Substitutions in a minibinder against biotin carboxyl carrier protein

The site on the biotin carboxyl carrier protein of acetyl-CoA carboxylase posed a mixed chemical problem: exposed strand edges offered backbone hydrogen bonds, while hydrophobic patches lay beside charged groups that are costly to bury. Every structure and binding effect described here was computed, not measured.

Target sequence: MKSKIDYKEISKLIDLLEKRNLLDFELETEGFKIKISREHKLPEVKESTVTTEHLKSDQKNEKKETIEEKKDKSTDNNLHFITSPMVGTFYRAPDPSSPPFVEMGEDIKKNQTLCIIEAMKLMNEIESDIDGIIEDIYVKNGNPVEYGQKLFSVKKK

Starting binder, the first reference: GIIRIKFKYRGNTYRAMTSRKELLEIVKEYLERRGEEFDEEEVSSELSLVIYATEVFVDMIDEEIEEAERRN

The two are predicted to dock like this:
Amino acid sequence: MKSKIDYKEISKLIDLLEKRNLLDFELETEGFKIKISREHKLPEVKESTVTTEHLKSDQKNEKKETIEEKKDKSTDNNLHFITSPMVGTFYRAPDPSSPPFVEMGEDIKKNQTLCIIEAMKLMNEIESDIDGIIEDIYVKNGNPVEYGQKLFSVKKK
Amino acid sequence: GIIRIKFKYRGNTYRAMTSRKELLEIVKEYLERRGEEFDEEEVSSELSLVIYATEVFVDMIDEEIEEAERRN
């Protein structure tokens, strides 16, 4: 009757997440579900100065972002490339029976999933980092890709 | 049963949908390639197996990133 999660194992899991800096861990099995969300390690570094200096640094970074917005106005030659963050196999859909995430010419949004790169039995969902229109898709479904290899080009809006 | 693992590491989200048997094979194959010992008693429960396998996944991700950085 002591079908239970071993607290020593939970401690080991937490130690792993902290040691390797894993942020959002989820595990789901038939018998249980574990979800551990970790904040970025901002509090530890800024513990004594967090009340004042940290806020000013963030404001300075936002001014750079504002300048980037003005650049959005400049030219039609701003083709943005989305590249693979790892070696693996390129898939255009979450499974063989599903439609592709996106097609050429499709209007896409920032954070929209475009494809999956599978390696080491892991699937990395690649999201767009901008709004735009898919100009080209450089890789065939099921083909290998290398780190940094172009996957998509997106024409900025 | 099906084991679903998700974690965020170095700015990327990784997911695995697998089984206990498959996960164990992944760990064994990785460690054997490295010439390391594998003690199956350390992974007597699904949670212990997942913990072990997650660290293996992280190691493999690190190796990929380090290899890519050397080429640049």

Each mutant was built on, and compared with, the reference, meaning the best design up to that point. Substitutions always refer to the binder.

With p.Ile2Met and p.Lys6Arg in place, the binder was predicted to match the reference, and neither was kept. Loop position 2 stayed peripheral. In strand 1, Arg6 reproduced lysine's backbone hydrogen bond and salt bridge to target Glu26, suggesting that either cation served.

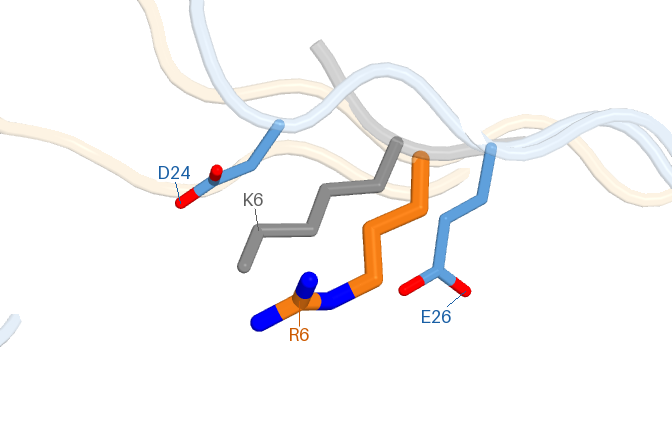
p.Lys6Arg beside target Asp24 and Glu26, with the old side chain gray, the new one orange and target residues blue. In every panel, a dashed line is a polar contact in that particular model; only those that persist from model to model count as bonds in the text.

Relative to the reference, p.Asn12Glu and p.Leu47Asn made the modelled interaction neither stronger nor weaker, and were dropped. Position 12 in strand 2 still touched target Pro85. In helix 2, Asn47 gave up target Ile34 but hydrogen-bonded to target Glu9 and the Lys4 backbone, perhaps an even trade.

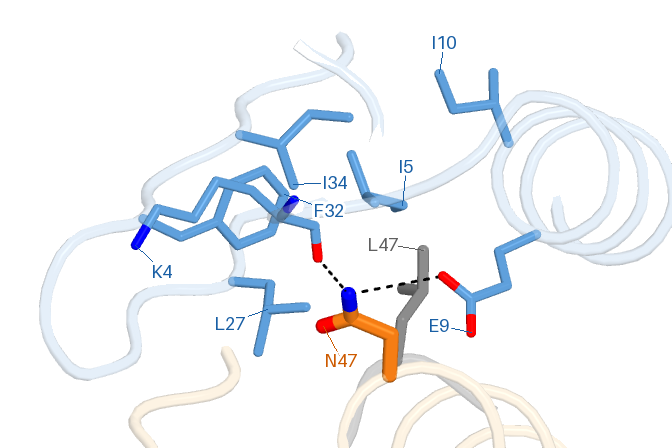
p.Leu47Asn among target Lys4, Ile5, Glu9 and Ile34.

With p.Tyr9Leu and p.Thr13His, the binder was expected to bind about as tightly, so the reference stood. Leu9 in strand 1 still covered target Leu22. His13 in strand 2 gained hydrogen bonds to target Glu127 and the Glu125 backbone, possibly offset by binder Lys6 losing its salt bridge.

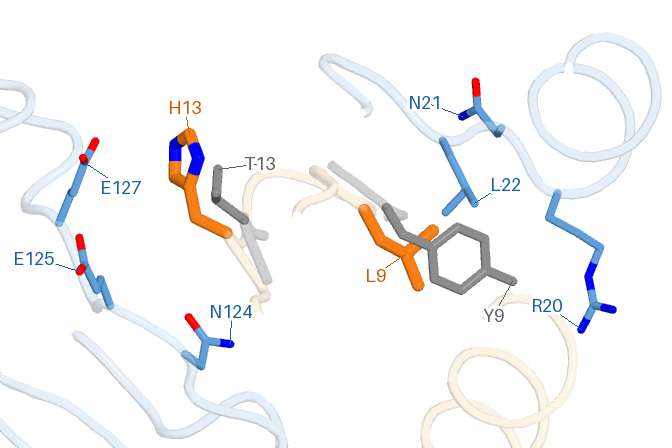
p.Thr13His and p.Tyr9Leu with target Leu22, Glu125 and Glu127.

The pair p.Tyr14Phe and p.Glu64Asn was a predicted improvement, and both entered the reference. Phe14 in strand 2 retained target Met86, Leu122 and Asn124 without the hydroxyl. Asn64 in helix 2 added contact with target Met86 and a hydrogen bond to the Val87 backbone. Shedding a hydroxyl and a charge may have suited this largely nonpolar patch, though neither change was isolated.

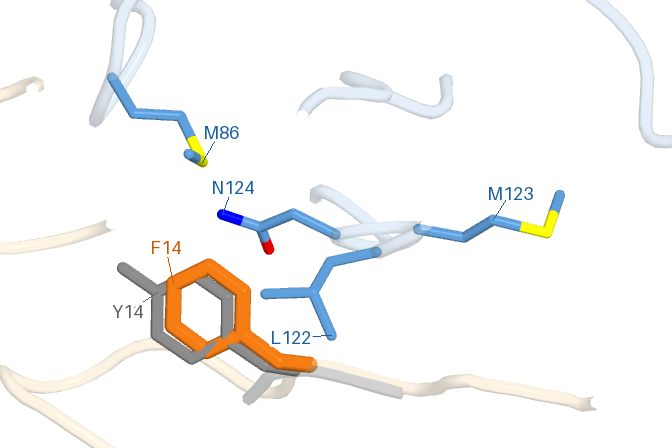
p.Tyr14Phe against target Met86, Leu122 and Asn124.

Carrying p.Lys8Gln, p.Glu55Tyr, p.Phe57Lys and p.Asp59Ile, the next mutant was predicted to fall far short of the reference and was discarded. It could not be placed reliably on the target. Removing the helix 2 acids that had paired with target Lys19 and Arg20 probably hurt, as may putting a charge where binder Phe57 had covered target Leu122.

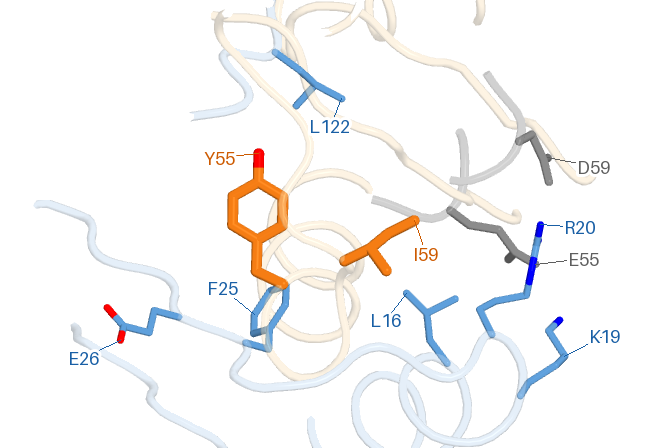
p.Glu55Tyr and p.Asp59Ile laid onto the earlier pose, near target Leu16, Lys19 and Arg20.

Together, p.Met60Tyr and p.Ile65Val made the computed interaction far weaker and were rejected. These helix 2 positions had rested against target Met120 and Tyr147, respectively. A rigid ring might have fitted worse than flexible methionine, but no dependable structure emerged to check this.

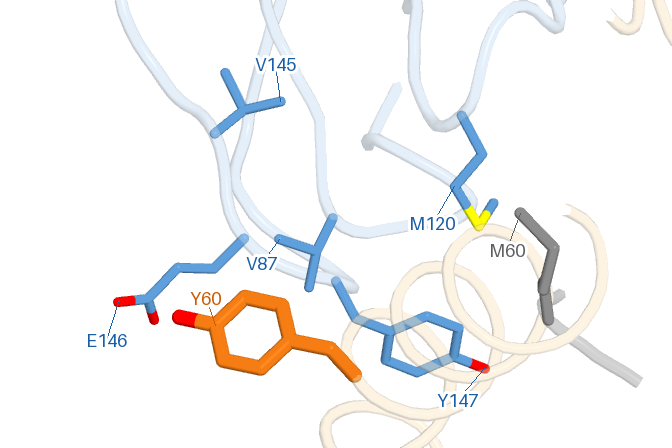
p.Met60Tyr laid onto the earlier pose, near target Val87, Met120 and Tyr147.

With p.Lys8Arg, p.Tyr9Phe, p.Glu55Asp and p.Val58Glu, the binder was expected to bind far less tightly, and none was retained. Position 8 lost its backbone bond to target Leu23, positions 9 and 58 left target Leu22, and the shorter Asp55 lost target Leu16 and Lys19. Glu58 paired with target Arg20, but binder Asp62 no longer did. Hydrophobic cover seemed to have been surrendered for little return.

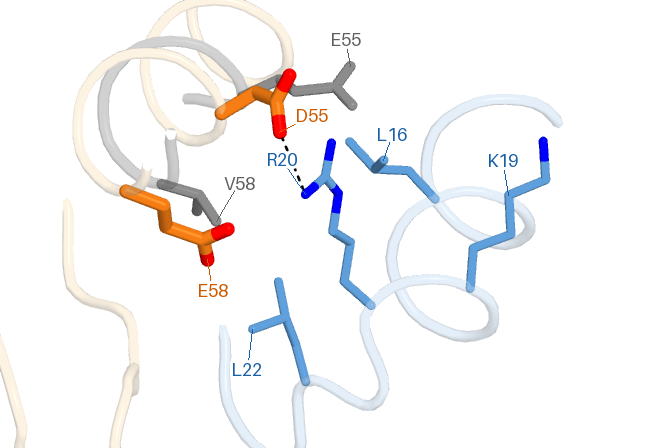
p.Glu55Asp and p.Val58Glu facing target Leu16, Lys19, Arg20 and Leu22.

Combining p.Phe14His with p.Glu55Gln was a predicted setback, leaving the reference unchanged. The more polar His14 held target Leu122 but lost Met86 and Asn124. Neutral Gln55 stayed against target Leu16 without the salt bridges to Lys19 and Arg20. Either loss could have been responsible.

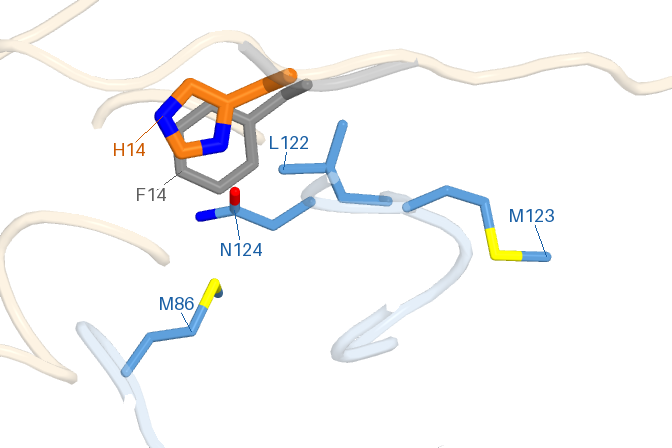
p.Phe14His beside target Met86, Leu122 and Asn124.

With p.Asn12Thr and p.Met60Phe in place, the modelled binder underperformed the reference and was set aside. Thr12 kept target Pro85, while Phe60 added target Met86 and Ala119 to its Met120 contact. However, binder Phe14 left target Leu122, and binder Arg15 lost its backbone bond to target Met123. The new ring may have displaced its neighbours.

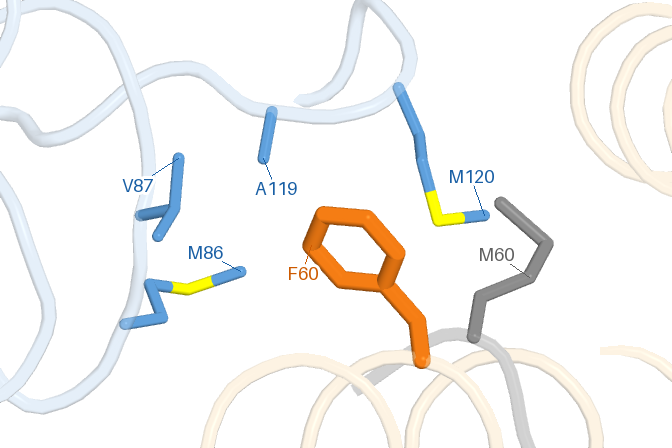
p.Met60Phe among target Met86, Ala119 and Met120.

Relative to the reference, p.Thr18His and p.Ser48Leu made the predicted interaction stronger, and both were carried forward. Thr18 in strand 2 had lacked a stable partner, whereas His18 lay against target Lys121 and hydrogen-bonded to its backbone. Leu48 in helix 2 only grazed the target, so histidine's longer reach was the likelier, though unproven, cause.

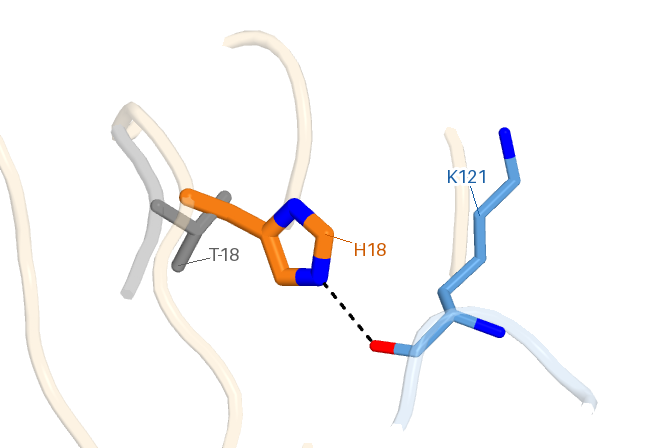
p.Thr18His next to target Lys121.

With p.Phe7Arg and p.Glu46Tyr, the binder was expected to bind much less tightly, and both were dropped. Arg7 lost phenylalanine's contact with target Phe25, and strand 1 slipped in register: binder Arg4 paired with target Glu26 instead of Glu28. Charge at a hydrophobic position may have driven the slip. New contacts from Tyr46 in helix 2 to target Leu27, Thr29 and Phe32 did not rescue the mutant.

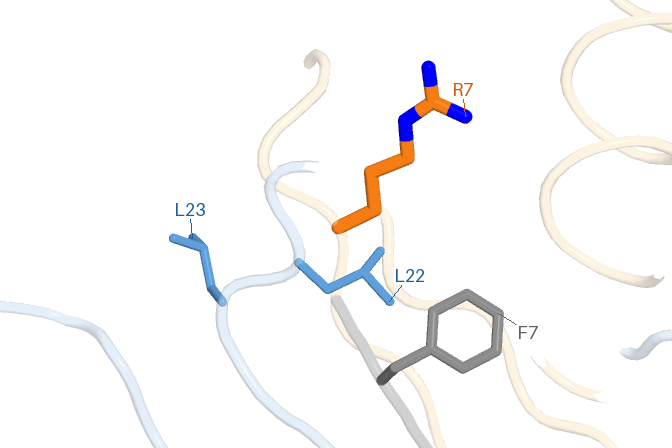
p.Phe7Arg near target Leu22 and Leu23, with the old binder laid onto the new pose.

The pair p.Asn12His and p.Phe57Val was likely a setback for predicted binding and was not kept. His12 preserved contact with target Pro85 and Asn124, and Val57 with target Leu122. Binder Thr54 lost target Phe25, but otherwise the contacts explained little.

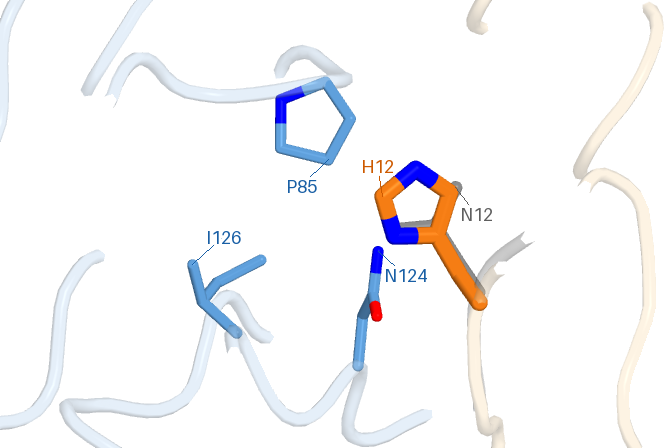
p.Asn12His beside target Pro85, Asn124 and Ile126.

Bearing p.Ile3Asn, p.Phe14Thr, p.Arg15Ile and p.Ile51Ala, the binder was predicted to underperform the reference severely and was discarded. Its placement was too uncertain to assign contacts. The substitutions removed nonpolar bulk from both strands and helix 2, along with the charge that had paired with target Glu125, so no single cause could be named.

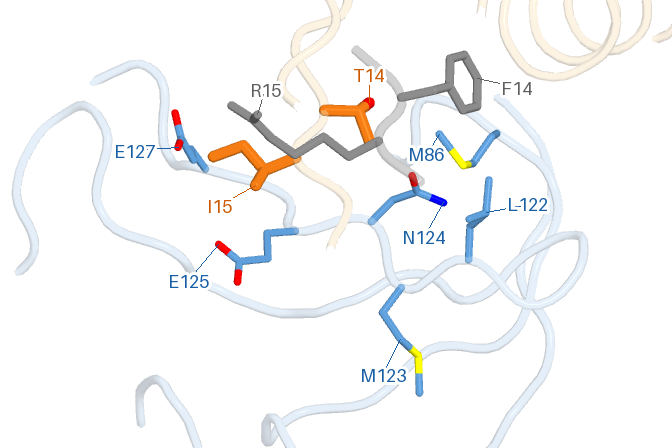
p.Phe14Thr and p.Arg15Ile with target Met86, Leu122, Met123 and Glu125.

Together, p.Ile2Met, p.Asn12Gln, p.Glu46Asp and p.Glu69Arg made the computed interaction stronger, and all joined the reference. Near the end of helix 2, Arg69 leaned on and hydrogen-bonded to target Tyr147, which glutamate had only brushed. Asp46 settled against target Thr29, Met2 stayed marginal, and Gln12 kept target Pro85 but lost Asn124. The gains at both ends of the helix plausibly outweighed that loss.

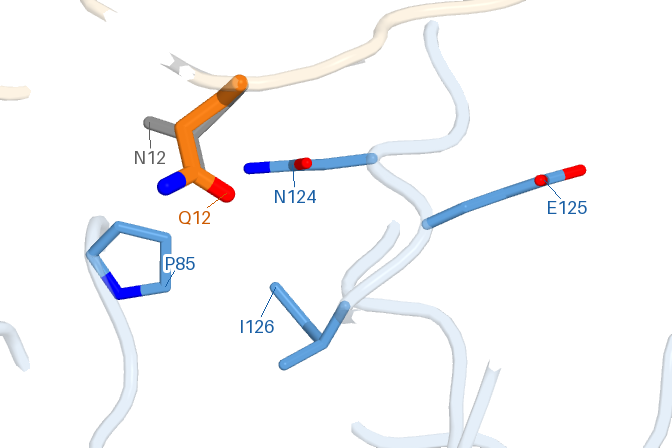
p.Asn12Gln near target Pro85 and Asn124.

With p.Phe14Val and p.Asn64Arg, the binder was expected to bind far less tightly, so the reference stood. Small Val14 retained only target Leu122, and Arg64 only target Met120, forfeiting the bond to the Val87 backbone. Both positions left target Met86, suggesting that covering this patch mattered.

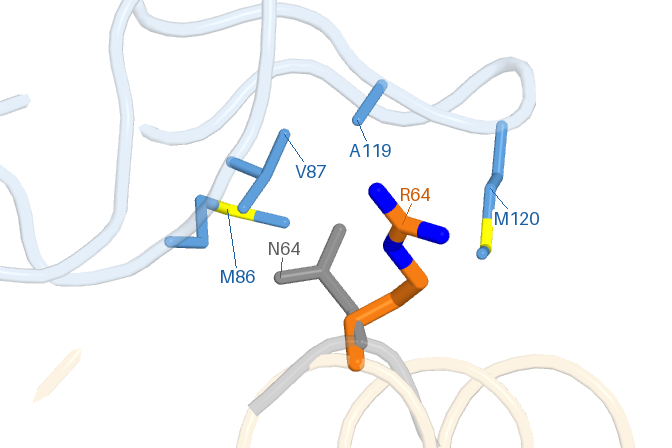
p.Asn64Arg beside target Met86, Val87 and Met120.

Combining p.Phe7Met with p.Leu47Tyr was a predicted setback, and neither was adopted. Tyr47 reached more of the target than leucine had, including Leu13, Leu27 and Phe32, and hydrogen-bonded to its backbone. Yet Met7, like arginine earlier, lost target Phe25, hinting that an aromatic ring at position 7 was worth more.

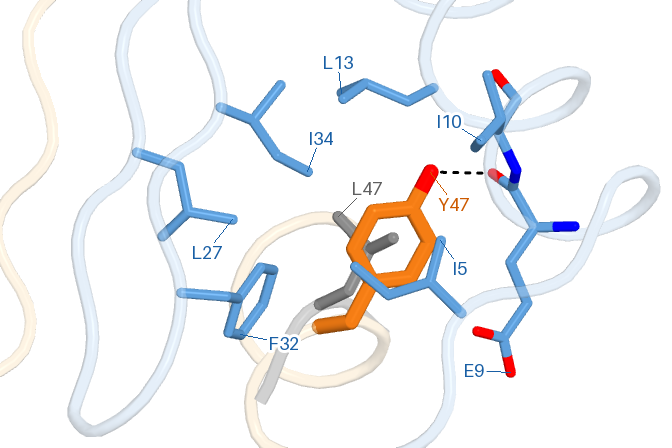
p.Leu47Tyr among target Glu9, Ile10, Leu13, Leu27 and Phe32.

With p.Gln12Asp, p.Leu48Gly, p.Thr54Ile and p.Asn64Tyr in place, the modelled binder fell far below the reference and was rejected. Ile54 and Tyr64 kept their predecessors' partners, Asp12 moved from target Pro85 to Asn124, and binder Ile5 lost target Phe25. These modest shifts hardly explained the drop, although glycine may have destabilized helix 2.

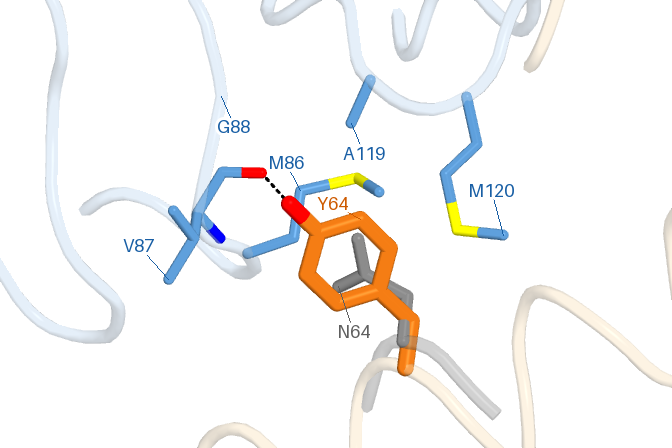
p.Asn64Tyr near target Met86, Val87 and Met120.

The best design overall carried p.Ile2Met, p.Asn12Gln, p.Tyr14Phe, p.Thr18His, p.Glu46Asp, p.Ser48Leu, p.Glu64Asn and p.Glu69Arg. It was predicted to bind far better than the start, with a confidently modelled interface.

Final sequence: GMIRIKFKYRGQTFRAMHSRKELLEIVKEYLERRGEEFDEEEVSSDLLLVIYATEVFVDMIDENIEEARRRN

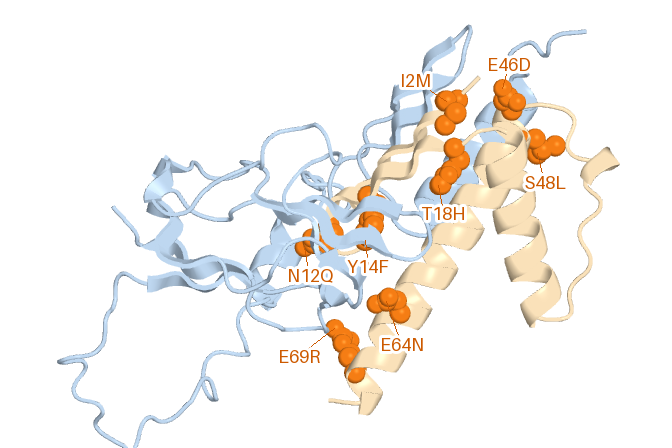
The final complex, with the target pale blue, the binder pale orange and side chains differing from the start as orange spheres.

The predictions favored a binder whose strands paired with the target backbone at Leu23, Glu26 and Glu28, and at Met123 and Glu125. Although substitutions were never tested singly, the results pointed to phenylalanine at binder positions 7 and 14 for the hydrophobic patches, flexible Met60 against target Met120, and helix 2 acids, especially Glu55, facing target Lys19 and Arg20. Hydrogen-bonding side chains at binder positions 18, 64 and 69 accompanied the gains. The predictions disfavored mutants with rings at binder position 60, charges at 7, 57 or 58, or smaller residues at 14, and added contacts generally did not pay when existing strand pairing or hydrophobic cover was lost.